The starting design was a nanobody (VHH) that sat against glutathione peroxidase from Rheinheimera, touching it with all three CDR loops and a little of its framework. None of these binders was made or tested; structures and binding effects alike were computed.

The target: MNDTVKNDTARPELPDRLSVNPRSKHYVAAIFEHDIGIKLNGKERFDVEEYCISEGWVKVAAAKALDRRGQPLLMTLKGTVEAFYR

The starting nanobody: QVQLQESGGGLVQAGGSLRLSCVASGRESDTFAIVWFRQAPGKERKFVAAIGPFATHYAESVKGRFTISRDNAKNTVHLQMNSLKPEDTAVYYCHSPDFANKEGYWGKGTQVTVSS

Predicted starting complex, target first:
Amino acid sequence: MNDTVKNDTARPELPDRLSVNPRSKHYVAAIFEHDIGIKLNGKERFDVEEYCISEGWVKVAAAKALDRRGQPLLMTLKGTVEAFYR
Amino acid sequence: QVQLQESGGGLVQAGGSLRLSCVASGRESDTFAIVWFRQAPGKERKFVAAIGPFATHYAESVKGRFTISRDNAKNTVHLQMNSLKPEDTAVYYCHSPDFANKEGYWGKGTQVTVSS
């Protein structure tokens, strides 16, 4: 019986919505073992903290602002979102 | 205010190594992106490597030779440059994107010169 090593190297399908925040229900730990690119309106961004392809947005952290819970304020940028493995 | 400062540049012979650092201050988040660019004289600024919340990325010309990483303190990003070639000669800039300032933040740059 093979240990599941071959299956463990398979890259999960990228979801419609994904967050880097481990407390988010949209966090998928296995995906972050891989390099991921995200484009907004055809331009790659490296500052994305959450995306949603179907709703057409990404979230990025504000440089100097905090939300009510003391976490960096996330700002939503609308557009055509693409996510891909490198 | 957000400030970026590069260091670690210098003169090195081909095949050698250098380690660049980018120290960021004034941000409220330690998950911010840092992007390294380089600019040779008379050329346009070119992407080198990035580290962000999702992952790292490298230009094809540096993949396997350069490694980007974030310090334990998370306010410092390093670019380890191995197997350097004369074509790597450039001023290296660190950059941090910002939604409110579409030019983002740029360091002053550090010169890397690779002699043959």

Residues are numbered sequentially along each chain, not by an antibody scheme. In the binder's CDR2, F54 nestled in a largely hydrophobic pocket formed by target L18, V20, F32, I36, I38, V48, E49 and Y51, while its neighbour P53 lay against target V20, D47, V48 and E49. Binder A33, V35, F47, A50 and H57 gathered around the target's F46, and H57 also hydrogen-bonded to target R86. CDR1 ran along the target loop from A63 to L66, and F99 in CDR3 rested on target V60, A62 and M75. This design was the first reference, the best so far, on which variants were built and against which they were judged.

The first variant combined two CDR2 swaps, P53->R and H57->D, and as a result predicted affinity was lost. The model could not place it reliably, so only the old contacts offer clues. Arginine put a long, charged chain where a compact proline had fitted, and aspartate removed the ring that had touched target F46 and R86. Either could have been responsible.

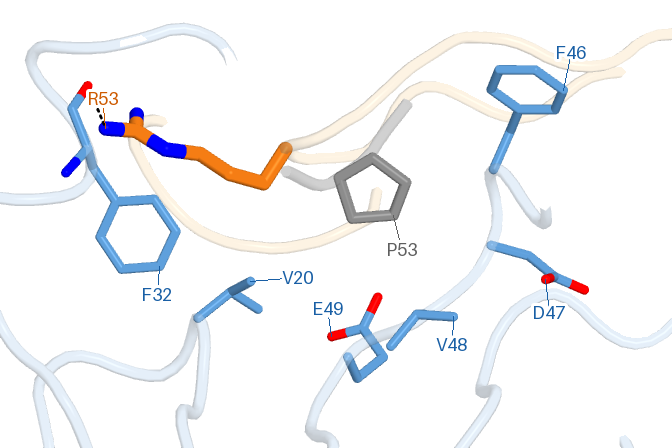
P53->R beside target V20, F46, D47 and E49, with the old side chain in gray, the new one in orange and target residues in blue. Only one of the repeated predictions is pictured each time, with dashes for its possible hydrogen bonds; the description keeps to bonds found in a majority of the models.

Judged against the reference, a variant with T56->I in CDR2 and F99->V in CDR3 had a firmer predicted hold. V99 kept the contacts with target V60, A62 and M75 and added L77, suggesting that a short, branched side chain fitted this greasy patch well. Binder T56 had only grazed target D35 and R86, whereas I56 made a backbone hydrogen bond to R86. Elsewhere, binder F54 gained target E50, binder D98 gained target A63, and binder A55 left target D35. This comparison could not divide the credit, and both swaps went into the new reference.

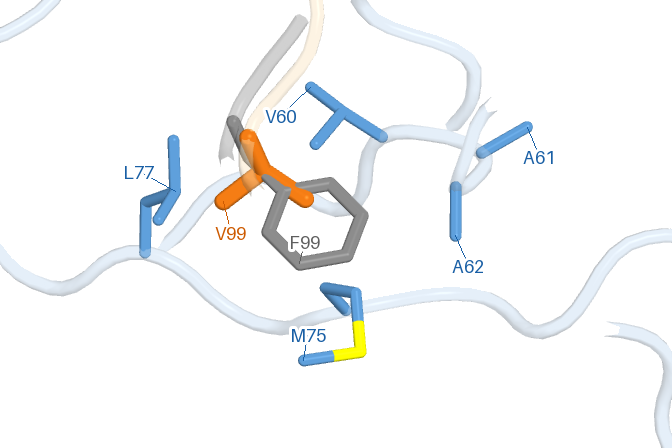
F99->V among target V60, A62, M75 and L77.

Next came F54->D with V99->S. Here the swaps sharply lowered predicted binding, and no dependable pose emerged. Both replaced a nonpolar side chain on a hydrophobic surface with a small polar one. Burying aspartate's charge among target L18, V20 and F32 would probably be costly, and serine would offer little to target V60, M75 and L77.

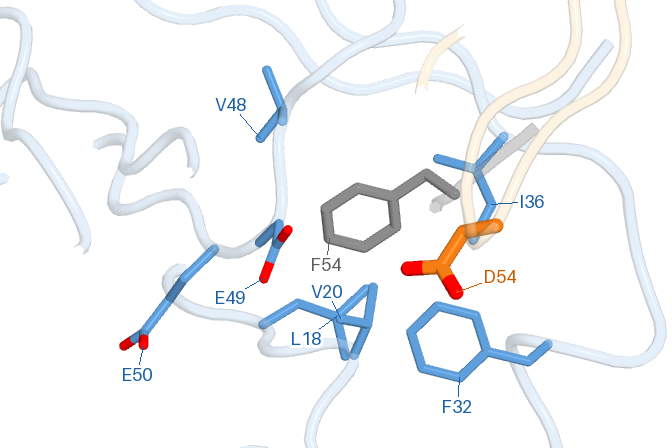
F54->D near target L18, V20, F32, I36 and V48, with the variant laid onto the earlier design's pose.

As a result of F54->L and H57->Y, both in CDR2, a great deal of predicted affinity was lost. The binder's position was again uncertain. Leucine is hydrophobic but shaped differently from the ring that had filled the pocket, and tyrosine needs more room than histidine had used beside target F46 and R86. The damage could have come from either site or both.

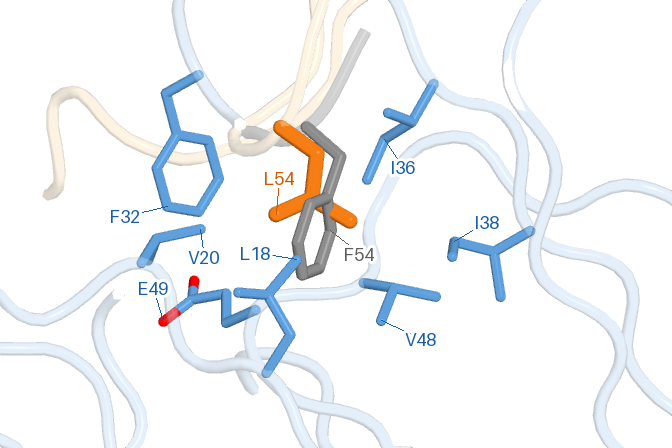
F54->L among target L18, V20, F32, I36, I38 and V48.

With T31->F in CDR1 and I56->Y in CDR2, the modelled hold was about as firm as the reference's. T31 had hydrogen-bonded to target E49, which phenylalanine only brushed. Y56 kept the backbone bond to target R86 and also leaned on target D35 and hydrogen-bonded to it, while binder A55 regained its contact with that aspartate. A loss and a gain may have cancelled. Neither swap was kept.

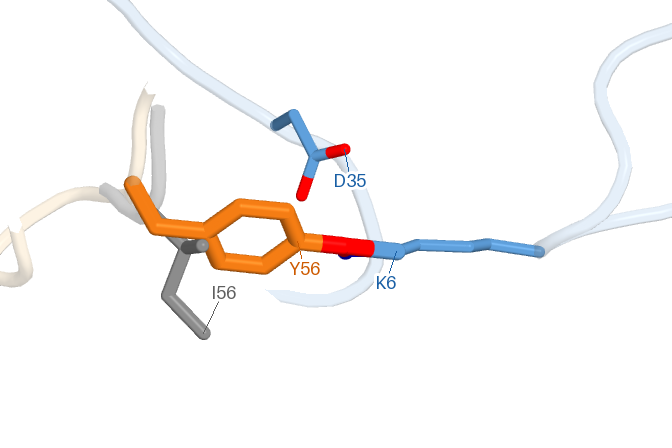
I56->Y with target K6 and D35.

The following variant carried H57->W alone. Here predicted binding fell steeply, and the model found no convincing placement. Histidine had lain against target F46 and R86 while hydrogen-bonding to the arginine. Tryptophan is larger and lacks histidine's acceptor nitrogen, so it plausibly spoiled both the fit and the bond. This also made position 57 a suspect in the earlier pairs that put aspartate or tyrosine there.

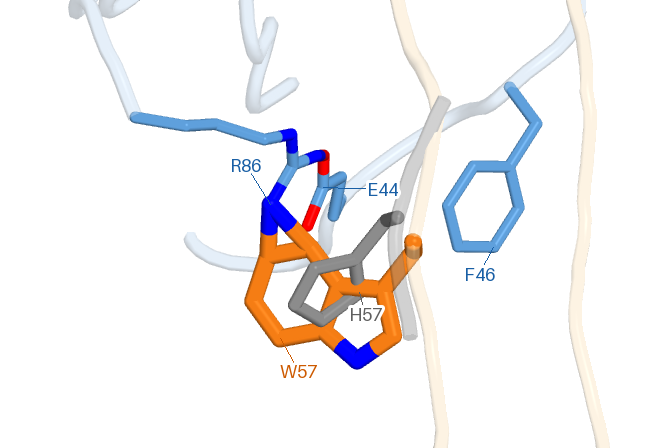
H57->W beside target E44, F46 and R86.

As a result of Y105->F in CDR3, predicted affinity was neither appreciably gained nor lost. Either ring rested against target A63, so the hydroxyl appeared to matter little. Binder D98 lost its own contact with A63, and the reference kept its tyrosine.

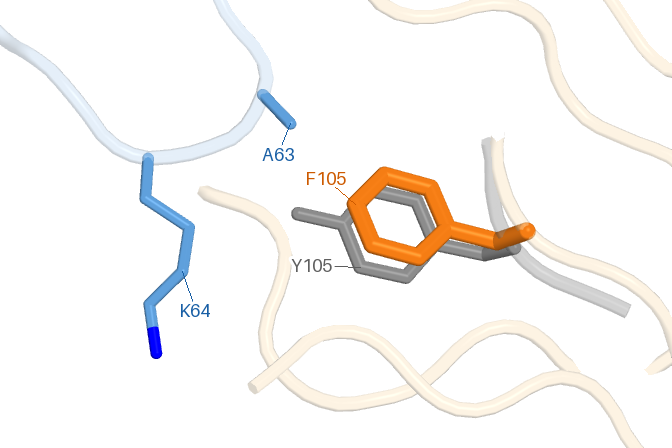
Y105->F next to target A63 and K64.

Judged against the reference, the F54->M variant's computed hold was firmer. Methionine kept the ring's contacts with target L18, V20, F32, I36, I38, V48, E50 and Y51, gave up E49 and reached S19. Its flexible, unbranched chain may have followed the pocket's contours better than a rigid ring or a forked leucine, while remaining nonpolar. M54 joined the reference.

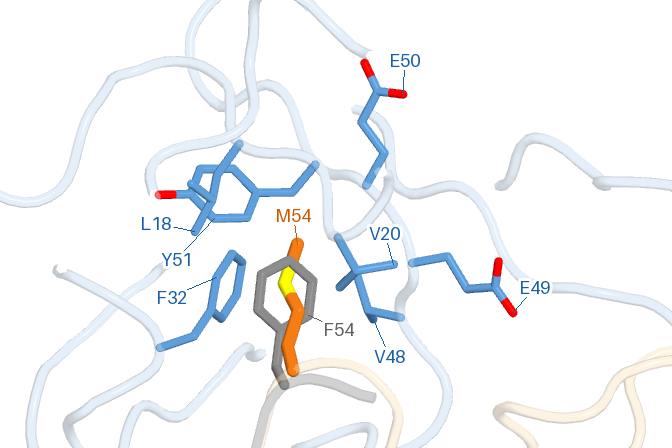
F54->M among target L18, V20, F32, V48 and Y51.

Another CDR2 variant made the swap G52->Q. Here expected binding dropped a long way, with no trustworthy pose to inspect. Glycine had only skimmed target F46, but a residue with little contact can still matter. Having no side chain, it may have let the loop lie close to the target or adopt a backbone shape that other residues resist.

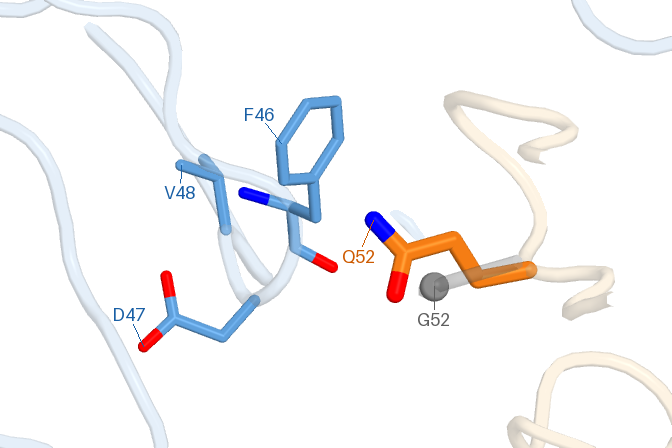
G52->Q near target F46, D47 and V48.

As a result of E28->M in CDR1 and P53->R in CDR2, modelled affinity was lost. E28 had made a backbone-to-backbone hydrogen bond with target A63 and touched A63, K64 and L66, whereas methionine scarcely reached A63. R53 stayed on target V20 and formed a salt bridge with E49, but gave up D47 and V48, and binder T31 lost its hydrogen bond to target E49. The new charge pair apparently did not repay the combined losses.

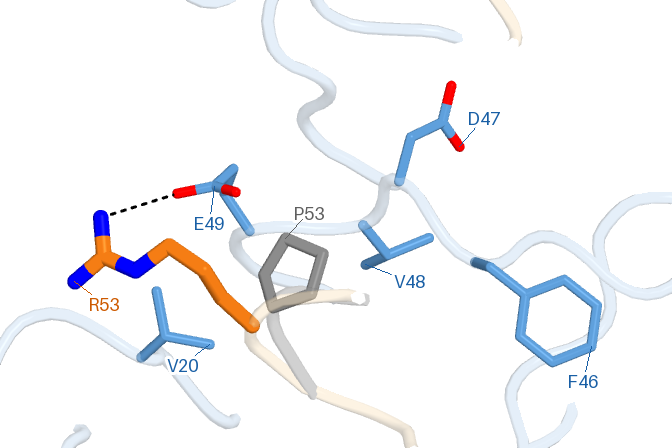
P53->R with target V20, F46, D47, V48 and E49.

Set against the reference, a variant with only P53->K had a looser predicted hold. Lysine retained target V20 but lost proline's contacts with D47, V48 and E49. A positive charge might seem a natural partner for that acidic stretch, yet the result suggested that proline's compact shape, and perhaps its stiffening of the loop, counted for more. P53 stayed.

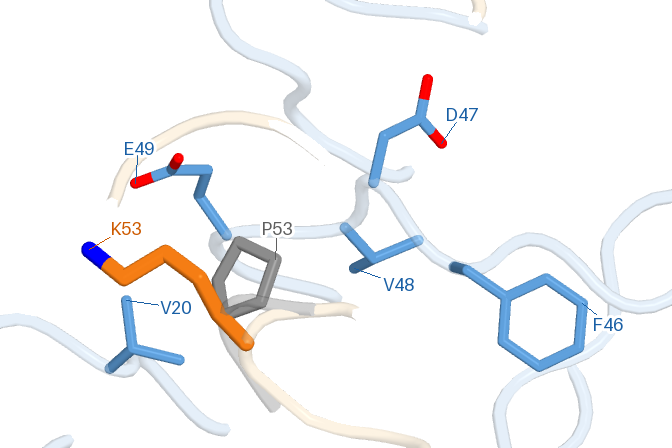
P53->K with target V20, F46, D47, V48 and E49.

Back in CDR1, a variant carried E28->D. Here the swap raised predicted binding. Aspartate preserved the backbone bond with target A63 and the contacts with K64 and L66. It no longer pressed against A63, but it added a hydrogen bond to the backbone of target A65. Shortening the side chain by one carbon probably put the same charged group in a better position to meet the loop. D28 was carried forward.

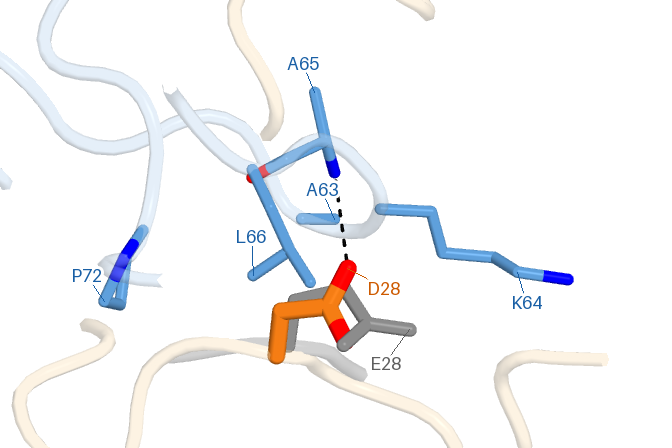
E28->D alongside target A63, K64, A65, L66 and P72.

As a result of I56->V in CDR2, computed affinity was essentially neither gained nor lost. The backbone hydrogen bond to target R86 disappeared, leaving valine in only glancing contact with target D35. That bond therefore seemed not to be decisive, and the reference was unchanged.

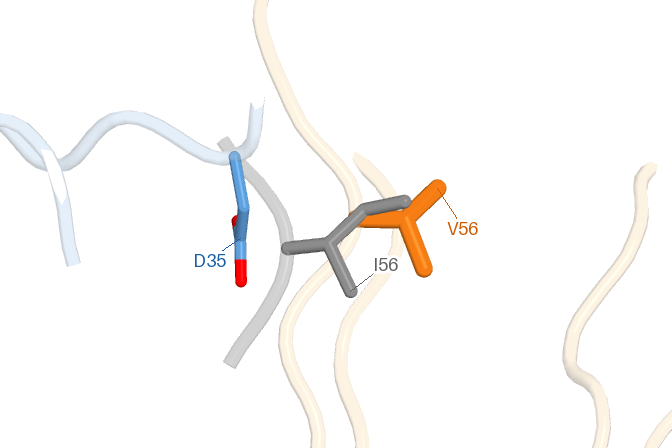
I56->V near target D35.

Judged against the reference, the I56->T variant, which restored the starting residue, had a firmer predicted hold. Threonine made the same backbone bond to target R86 as isoleucine, and binder M54 traded target E50 for E49. These contacts do not explain the gain. T56 entered the reference, and the result hinted that F99->V had been the useful half of the earlier pair, although other positions had changed since.

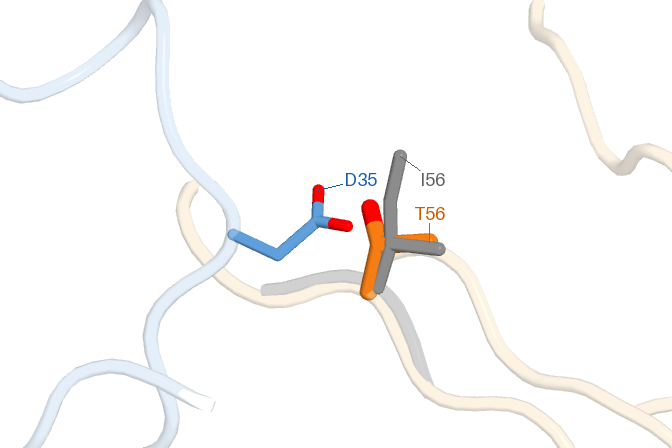
I56->T near target D35.

A further variant paired G52->M with M54->L in CDR2. Here the swaps greatly lowered modelled binding, and the nanobody took a different pose. Where glycine had hardly met target F46, M52 lay on target D47, V48 and E49, while L54 had left the pocket and touched target N21 instead. Bulk at position 52 may have displaced the loop, in line with G52->Q, but leucine's share could not be separated out.

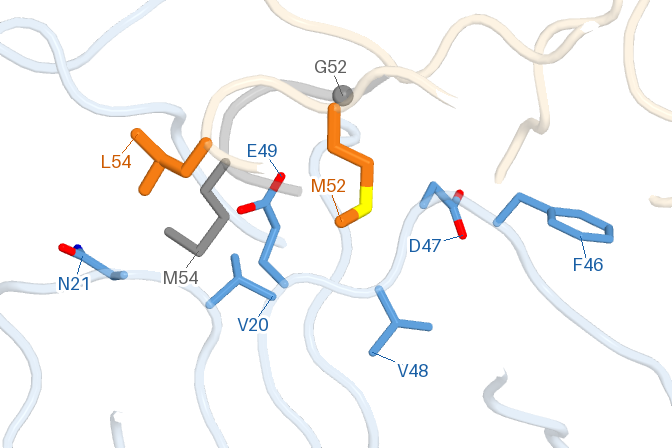
G52->M and M54->L with target V20, N21, F46, D47, V48 and E49, with the old binder laid onto the new pose.

As a result of A33->Y in CDR1 and H57->D in CDR2, much predicted affinity was lost. No reliable arrangement of the complex emerged. Both original residues had touched target F46, with A33 also meeting target D47 and H57 bonding to target R86. The pair probably disturbed the fit around F46 by adding bulk at one spot and removing a ring at another.

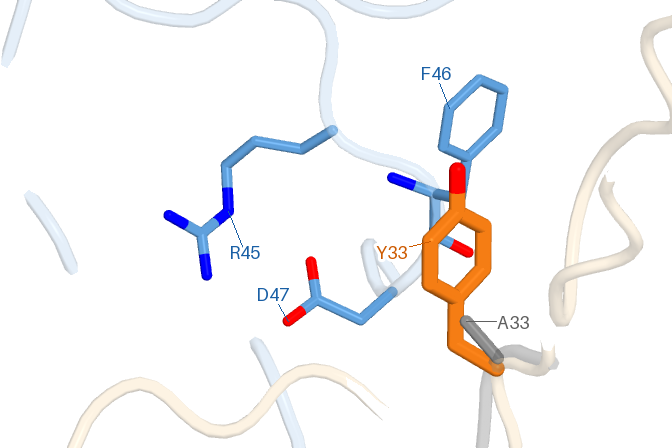
A33->Y near target R45, F46 and D47, with the double variant laid onto the earlier design's pose.

Judged against the reference, a variant with A33->Y alone had a far looser predicted hold. It too could not be placed with confidence, even with H57 intact, so the tyrosine was enough to do harm. Alanine's methyl group had fitted against target F46 and D47, where there was probably no room for an aromatic ring. The swap was not kept.

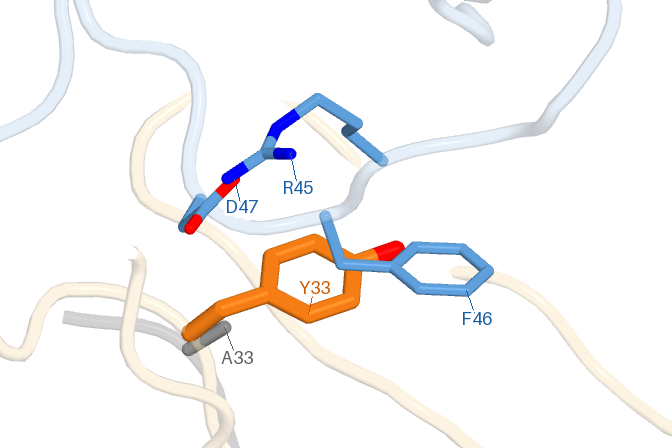
A33->Y near target R45, F46 and D47, with the single variant laid onto the earlier design's pose.

The best design overall differed from the start by E28->D, F54->M and F99->V, with position 56 back at threonine. It was predicted to bind far better than the starting nanobody, and its interface was modelled with confidence.

Its sequence: QVQLQESGGGLVQAGGSLRLSCVASGRDSDTFAIVWFRQAPGKERKFVAAIGPMATHYAESVKGRFTISRDNAKNTVHLQMNSLKPEDTAVYYCHSPDVANKEGYWGKGTQVTVSS

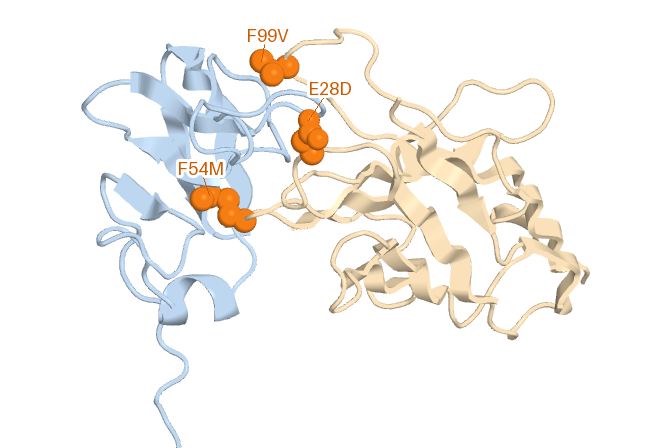
The whole final complex, with the target in pale blue, the binder in pale orange and the side chains changed by E28->D, F54->M and F99->V as orange spheres.

Against this target, the predictions favored nonpolar side chains of the right shape at two binder positions: methionine at 54, in the pocket around target L18, V20 and F32, and probably valine at 99, on target V60, A62, M75 and L77. They favored a short acidic residue at binder position 28, bonding to the backbone of the target's A63 to L66 loop. Along target F46 to E49, they preferred the binder's compact A33, G52 and P53, with H57 meeting target F46 and R86. Binder position 56 was more forgiving, though threonine did best, and position 105 accepted either tyrosine or phenylalanine.

The predictions argued against bulk at binder positions 33 and 52, long positive side chains at 53, and replacing H57. Polar residues at 54 and 99, and leucine at 54, also looked unpromising, although they appeared only in paired swaps.